# Reshaping a nanobody's interface with DoxX

The starting design was a nanobody set against a mostly β-stranded surface of DoxX from Priestia. Every structure and effect on binding described here is a computed estimate, presumably reasonable but never measured.

Target sequence: MKYGEREFTLQLRNRINKIEQELRDVTMKLEQIYTPLFQKQNLDLFVKFEVTNGDHFDEGYESVVIIFINDDIEGDMLDFYNVVVWKCSRTFLGIPLSKKIFGSKVIGELVGESLSDIKVELETHLDDFLELPD

Starting nanobody: DVQLVESGGGLVQPGGSLRLSCAASGFTSSINIMGWFRQAPGKEREFIGAIYTKIGFTFYAVSEKGRFTISRDNSKNTLYLQMNSLRPEDTAVYYCAAGPGYRRGDGLFDYWGQGTLVTVSS

The predicted pose of the binder on its target:
Amino acid sequence: MKYGEREFTLQLRNRINKIEQELRDVTMKLEQIYTPLFQKQNLDLFVKFEVTNGDHFDEGYESVVIIFINDDIEGDMLDFYNVVVWKCSRTFLGIPLSKKIFGSKVIGELVGESLSDIKVELETHLDDFLELPD
Amino acid sequence: DVQLVESGGGLVQPGGSLRLSCAASGFTSSINIMGWFRQAPGKEREFIGAIYTKIGFTFYAVSEKGRFTISRDNSKNTLYLQMNSLRPEDTAVYYCAAGPGYRRGDGLFDYWGQGTLVTVSS
Repeated sequence: MKYGEREFTLQLRNRINKIEQELRDVTMKLEQIYTPLFQKQNLDLFVKFEVTNGDHFDEGYESVVIIFINDDIEGDMLDFYNVVVWKCSRTFLGIPLSKKIFGSKVIGELVGESLSDIKVELETHLDDFLELPD
Repeated sequence: DVQLVESGGGLVQPGGSLRLSCAASGFTSSINIMGWFRQAPGKEREFIGAIYTKIGFTFYAVSEKGRFTISRDNSKNTLYLQMNSLRPEDTAVYYCAAGPGYRRGDGLFDYWGQGTLVTVSS
């Protein structure tokens, strides 16, 4: 879902904060649960929630869930998966910009899935990977 | 488009160190991830590590942890690979890669450099 600057309210900020905190907790738990299962297959697993520094409504702010899977034996990156949670970017006529110019505006984009849907997506991704022979 | 140019390769003795550089130019605002790969003769290309450029989060192949460090100079749009305690099996062509970092692995690294040769030999 996309939000313009007029929609950058305390209510929206609180909604973003809640989603981010819950996903931080989910990623920590998933990494804890799944790391031993991946290690049995000689796979290294990272499940992280990361954010840029700064305010939620600043252009360039981004929060993201990252899954990284690596093969311990062959040293190959087997999977890199991410879900962008909240991202603020500057646009002009719908075109992303890296500079502030007159007439440009900041657009925020919140992940469209519910928290429960994201959790199921992440779990399904991890479970599906574990079913592959190595 | 984005151009990537690696430098810093060369001959080094076992146990030595080397720092590779990757300079990015062009439409670099579309780059959200940068990384290092290598390919030894007769082997498949191997992932070393990467950085999420905006966040600064780094991650590494497990086999390379502790010896190799990825860093980035935002002001110069330059990616570095510091390699320490080098061994003959580290001999390879080292590639810089960059891309948008889309959801799932597709489109992670769209741009690749030509590579720089590192030879570790007595």

Residues are numbered sequentially along each chain, without an antibody numbering scheme. In CDR2, the binder's Y52, I55, F57 and F59 covered a patch that included target V64, I66, F68 and F80. Binder I33 and L108 also met F80, while framework F47 rested on target F68 and M77. CDR3 supplied backbone hydrogen bonds to target N82 and salt bridges to E113 and E121.

## The CDR2 and CDR3 contact surfaces

Step 1 was R103K. Binder R103 lay against target Y81 and V83 and formed the salt bridges to E113 and E121. The predicted interaction with the target was essentially unaffected, and R103 stayed. Lysine kept the charge but found no lasting partner, so the contacts do not explain why the change cost so little.

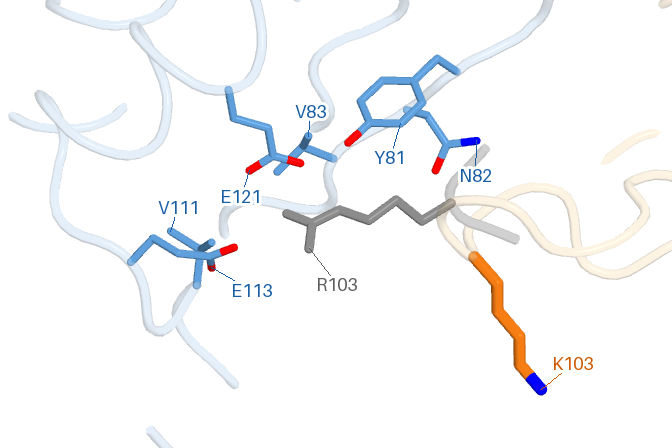
R103K near target Y81, V83, E113 and E121, with the old side chain gray, the new one orange and target residues blue. Here and below, any dashes link polar atoms that lie close in one sampled model; the description keeps to bonds found in a majority of the models.

Step 2, I55M, replaced a side chain resting on target E50, V51 and T52. The modelled complex was about as tight as that of the running best, so I55 remained. Methionine also reached target E62 and V64, and binder K54 gained a salt bridge to E62. The cost of ordering a flexible side chain may have offset these additions.

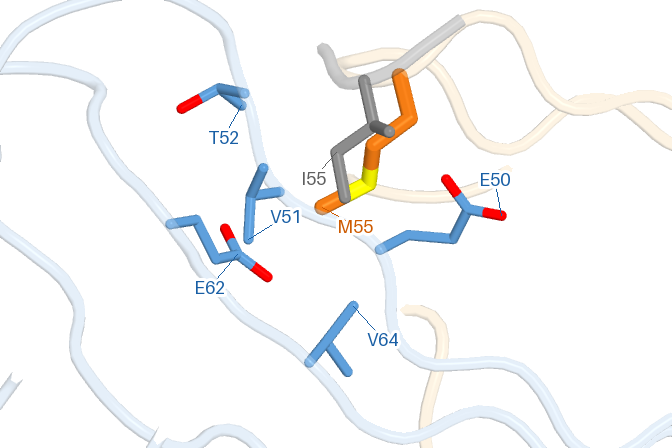
I55M with target E50, V51, T52, E62 and V64.

Step 3 tried Y102W, where the binder's backbone hydrogen-bonded to target N82. Predicted binding was on par with the running best, and the mutation was set aside. Tryptophan only grazed N82, while binder K54 again paired with target E62. The larger ring apparently found little extra surface to cover.

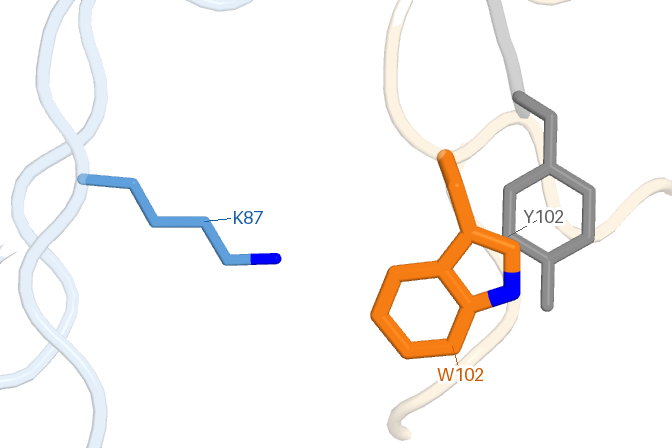
Y102W with target K87.

Step 4, F57L, removed a ring lying across target K48, E50 and I66. This variant was expected to bind about as tightly as the running best and was not kept. Leucine retained only E50, but binder F59 picked up target F46, which may have compensated.

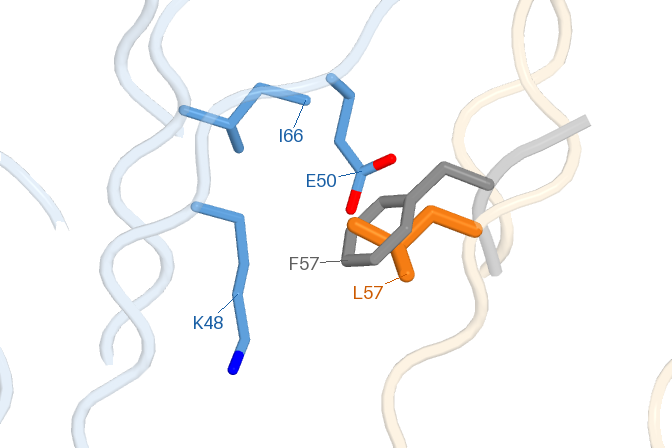
F57L with target K48, E50 and I66.

Step 5 was G105L, at a glycine that just brushed target F80. The computed interaction hardly changed, and glycine stayed. Leucine made no persistent contact with the target, and a hydrophobic side chain generally offers little unless it is buried.

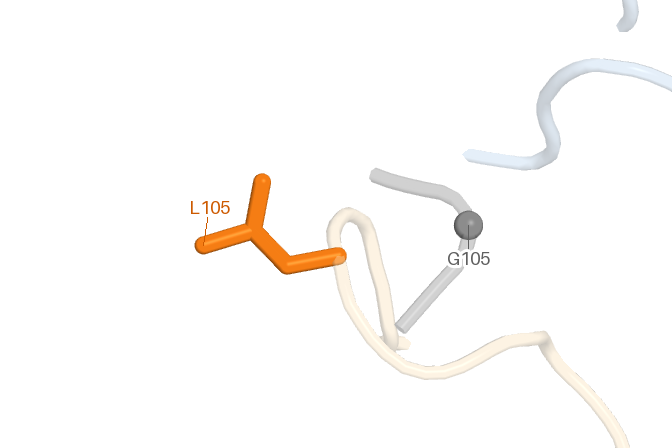
G105L, with the old binder laid onto the new pose and no target residue close enough to draw.

Step 6, R104W, changed an arginine that leaned on target Y81. The complex was predicted to hold about as tightly as the running best, leaving R104 in place. Tryptophan kept Y81 and added target H125, perhaps trading a useful charge near acidic residues for a comparable amount of packing.

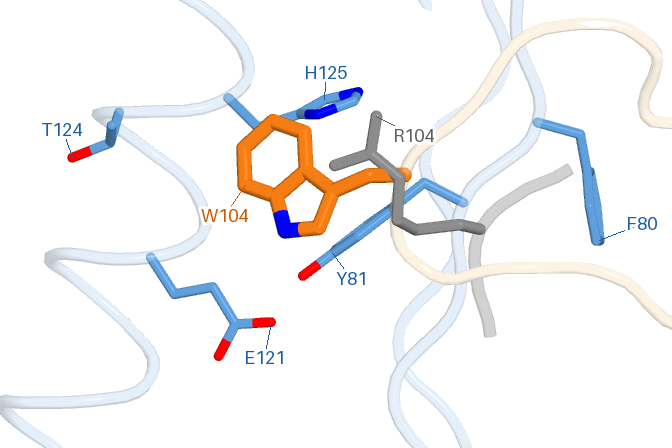
R104W with target F80, Y81, E121, T124 and H125.

Step 7 combined Y52F+G101A. Binder Y52 sat on target V64, I66 and F80 and hydrogen-bonded to N82, as did the backbone of G101. Predicted binding was weaker than that of the running best, and the pair was dropped. The variant could not be placed reliably on the target. Losing the hydroxyl or restricting the glycine's backbone could each have disturbed the bonds to N82, but no contacts confirm this.

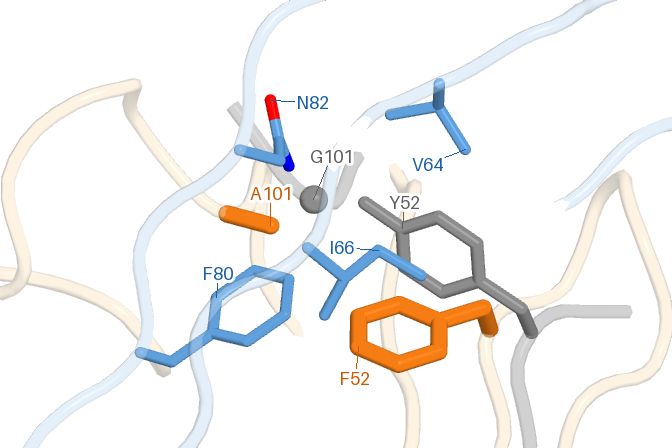
Y52F+G101A with target V64, I66, F80 and N82.

Step 8, F59W, enlarged a ring touching target F68 and F80. The variant was modelled as binding about as tightly as the running best, so F59 stayed. Tryptophan added target M77, and binder L108 reached target D79. Phenylalanine probably already covered the most useful part of this patch.

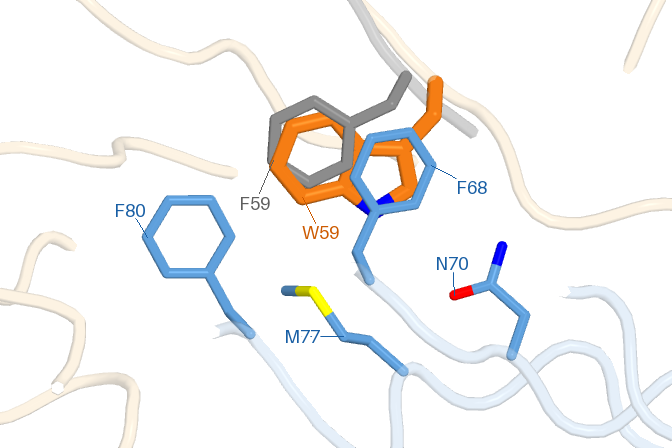
F59W with target F68, N70, M77 and F80.

Step 9 paired K54S+I55V. Binder K54 sat near another positive charge, target K87, while I55 contacted target E50, V51 and T52. The predicted interaction benefited greatly, and this variant became the running best.

S54 nestled against target E62 and hydrogen-bonded to it, while its backbone bonded to target T52. V55 touched target E50, V51 and V64. Elsewhere, binder Y52 met E62, and the framework engaged target N70 through V62 and a backbone hydrogen bond from Y60. Removing charge repulsion and trimming bulk plausibly let the loop settle better, though the pair does not reveal each mutation's share.

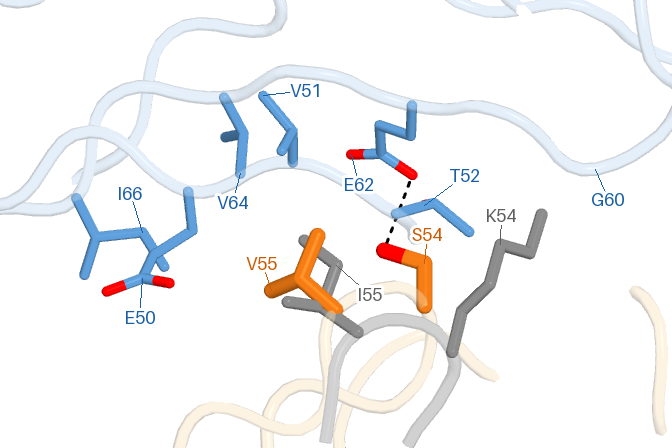
K54S+I55V with target E50, V51, T52, E62 and V64.

## The central patch and the CDR1 edge

Step 10 introduced Y52R+V55W into the new running best. Binder Y52 hydrogen-bonded to target E62 and lay against it, V64, I66 and F80, while V55 met target E50, V51 and V64. The complex was predicted to be far less tight than that of the running best, and both mutations were discarded. No dependable pose emerged, so crowding by tryptophan and burial of arginine's charge remain only possible explanations.

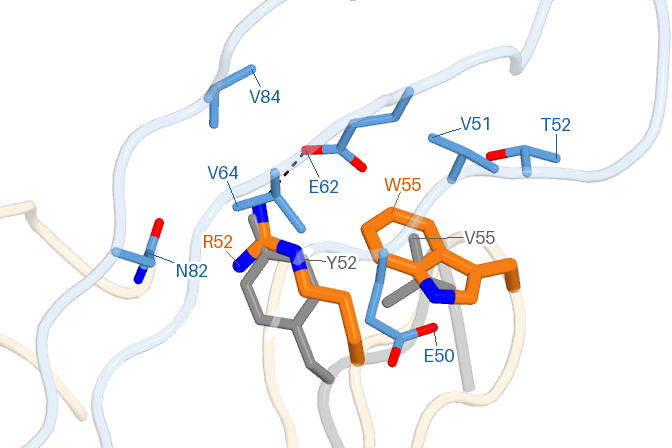
Y52R+V55W with target E50, V51, T52, E62, V64 and N82.

Step 11, Y52K+F59L, replaced the same tyrosine along with the ring over target F68 and F80. Computed binding was weaker than that of the running best, and neither mutation was kept. K52 formed a salt bridge with target E62 and touched V64, I66, F80 and N82. L59 contacted target F46, F68 and N70 but no longer F80. The bond from binder S54 to target T52 disappeared, as did the framework contacts with N70. Exchanging both rings may have shifted the binder in a way the salt bridge could not repay.

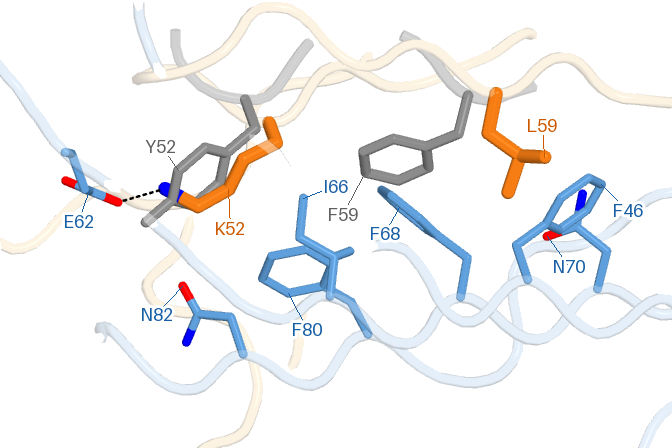
Y52K+F59L with target F46, E62, I66, F68, N70 and F80.

Step 12 was S29T, at a CDR1 serine that skimmed target S98. This variant was expected to bind about as tightly as the running best, so S29 remained. Threonine touched target P96, probably too peripheral a contact to matter much.

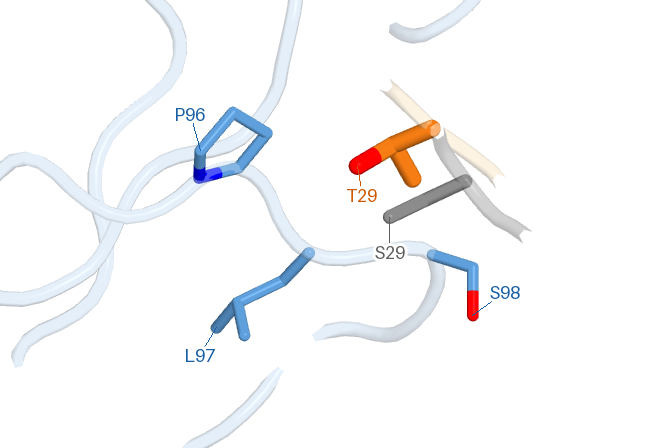
S29T with target P96, L97 and S98.

Step 13, F57Y, added a hydroxyl to the ring spanning target K48, E50 and I66. The modelled interaction was largely unaffected, and F57 stayed. Tyrosine kept the same partners, although binder S54 lost its backbone bond to target T52. Together with the earlier leucine variant, this suggests a fairly tolerant position.

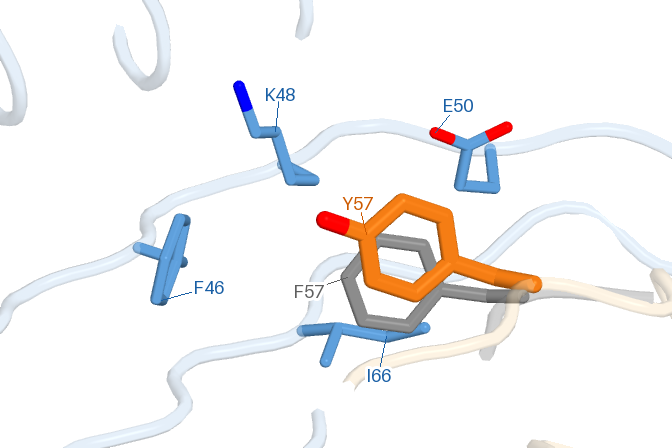
F57Y with target F46, K48, E50 and I66.

Step 14 combined Y52L+Y102F. Binder Y52 held target E62, V64, I66 and F80, whereas Y102 made only glancing contact with F80 and N82. The predicted complex was less tight than that of the running best, and the pair was dropped.

L52 kept only I66 and F80, and F102 remained marginal. Binder F109 gained target M77, but S54 lost its bond to target T52, and V62 lost its contact with target N70 and a backbone bond to G75. Reduced coverage at position 52 is a plausible cause, though Y102F was not tested separately.

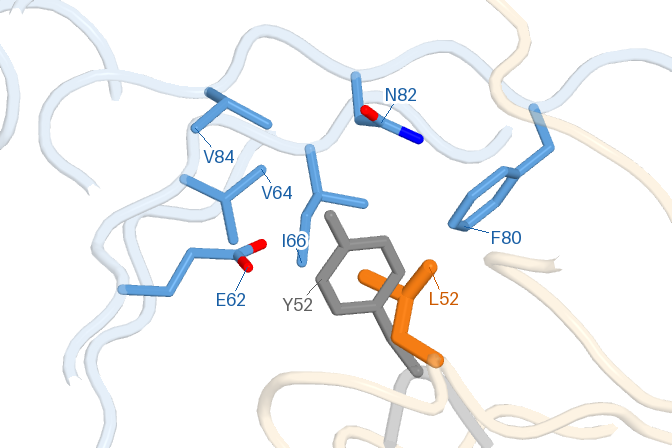
Y52L with target E62, V64, I66, F80 and N82.

Step 15, N32T, changed a CDR1 residue that scarcely reached target K87. Predicted binding was stronger than that of the running best, and T32 was carried forward. Threonine itself had no stable contact with the target. Target N82 gained a hydrogen bond from binder Y52 and lost one from the backbone of G101. The contacts do not clearly explain the gain, which may reflect an indirect effect on loop shape.

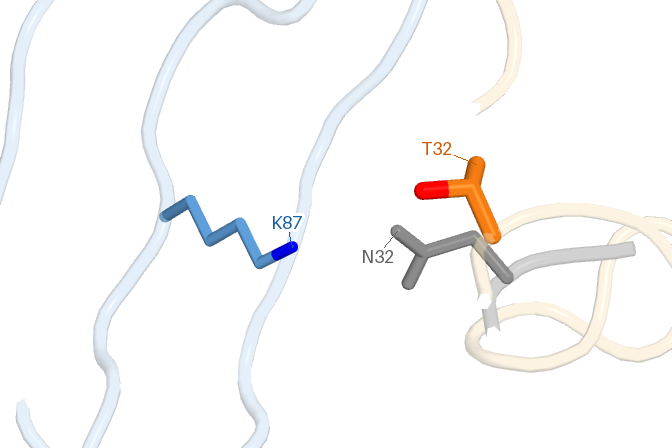
N32T with target K87.

## Around target E62 and N82

Step 16 was Y102R. In the running best, this tyrosine hydrogen-bonded to target N82 through its backbone. The variant was predicted to bind more tightly and became the running best.

R102 formed a salt bridge with target D79, and its backbone bonding to N82 now included a main-chain pairing. Binder R104 left target Y81 and gained a salt bridge with E113. Where tryptophan had offered only more aromatic surface, arginine probably suited this site by bringing a positive charge within reach of an acid.

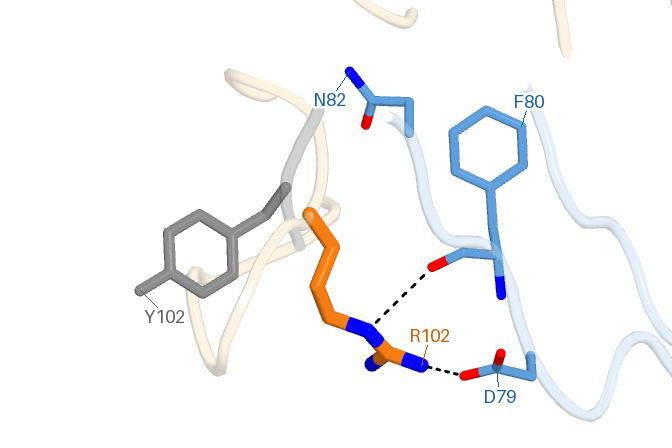
Y102R with target D79, F80 and N82.

Step 17 paired Y52W+G101S. Binder Y52 now hydrogen-bonded to both target E62 and N82 while covering V64, I66 and F80, and G101 only brushed N82. The computed interaction suffered greatly, so the running best stood.

W52 kept the E62 bond and much of the packing, and S101 bonded to N82. Binder S54 regained target T52, and R104 regained Y81. However, R102 lost its salt bridge and main-chain pairing, and V62 lost target N70. Added bulk at either mutated position may have displaced CDR3.

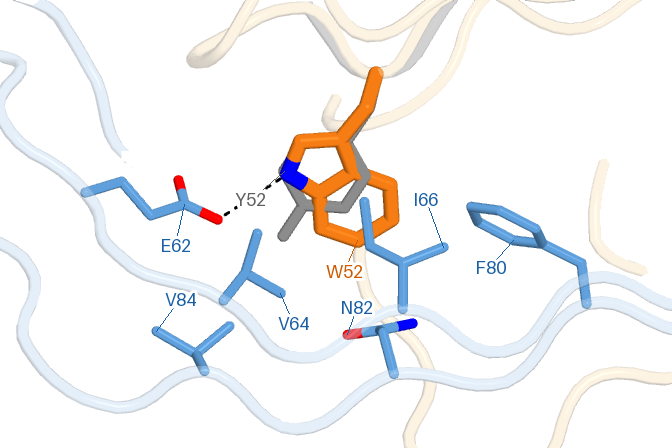
Y52W with target E62, V64, I66, F80 and N82.

Step 18 combined S54N+R102Y. Binder S54 touched and hydrogen-bonded to target E62, while R102 engaged target D79 and N82. Predicted binding was weaker than that of the running best, and neither mutation was kept.

N54 still bonded to E62, but Y102 merely grazed target F80 and N82. Binder Y52 lost its bond to N82, V62 lost target N70, and R103 lost target V83, while A61 and F109 gained target G75 and M77, respectively. Since Y102R had helped on its own, reversing it likely contributed, although S54N may also have mattered.

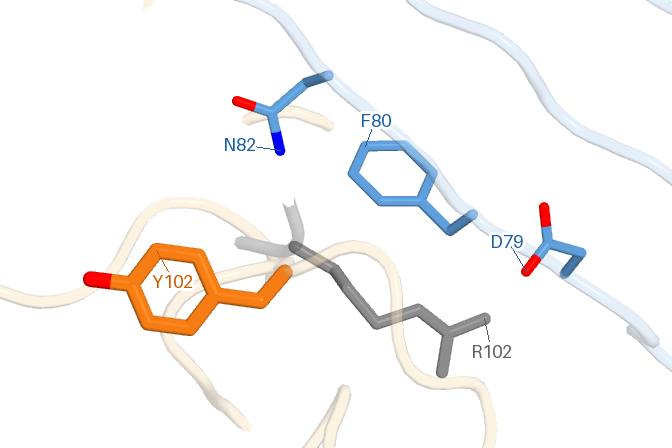
R102Y with target D79, F80 and N82.

## The interface as a whole

The overall best was the design from step 16, carrying N32T+K54S+I55V+Y102R. It was predicted to bind far better than the starting nanobody, with a confidently modelled interface.

Final nanobody: DVQLVESGGGLVQPGGSLRLSCAASGFTSSITIMGWFRQAPGKEREFIGAIYTSVGFTFYAVSEKGRFTISRDNSKNTLYLQMNSLRPEDTAVYYCAAGPGRRRGDGLFDYWGQGTLVTVSS

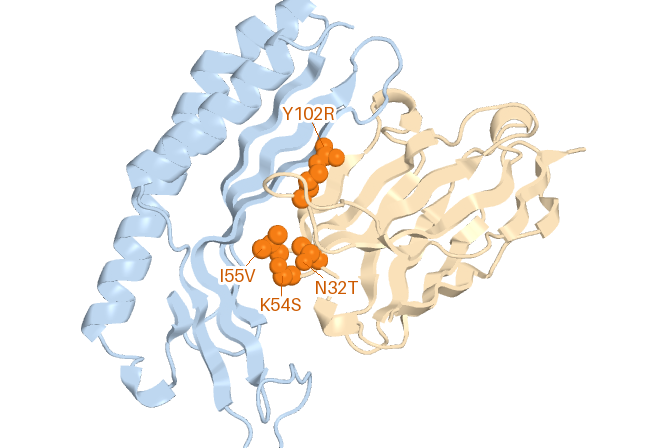
The whole final complex, with the target pale blue, the binder pale orange and the side chains that differ from the start as orange spheres.

The predictions favor a hydrophobic core over target V64, I66, F68, M77 and F80, supplied by binder I33, F47, Y52, F57, F59 and L108. Tyrosine appears well suited to position 52, combining broad packing with hydrogen bonds to target E62 and N82. Every variant that replaced it fared worse, although each carried a second mutation. Position 57 tolerated leucine or tyrosine, and position 59 tolerated tryptophan.

Around that core, the predictions favor a small polar residue at binder position 54 paired with a compact hydrophobic one at 55, threonine at 32, and framework Y60 and V62 seated by target N70. In CDR3 they favor arginine at 102, facing target D79 with its backbone bonded to N82. Binder R103 and R104 complement target E113 and E121, though each tolerated a substitution in the starting design.

The likely things to avoid are a positive charge near target K87, replacing binder Y52, and combinations that add bulk at 52 and 55 or 101. Simply enlarging a side chain to touch more of the target brought no predicted gain in binding.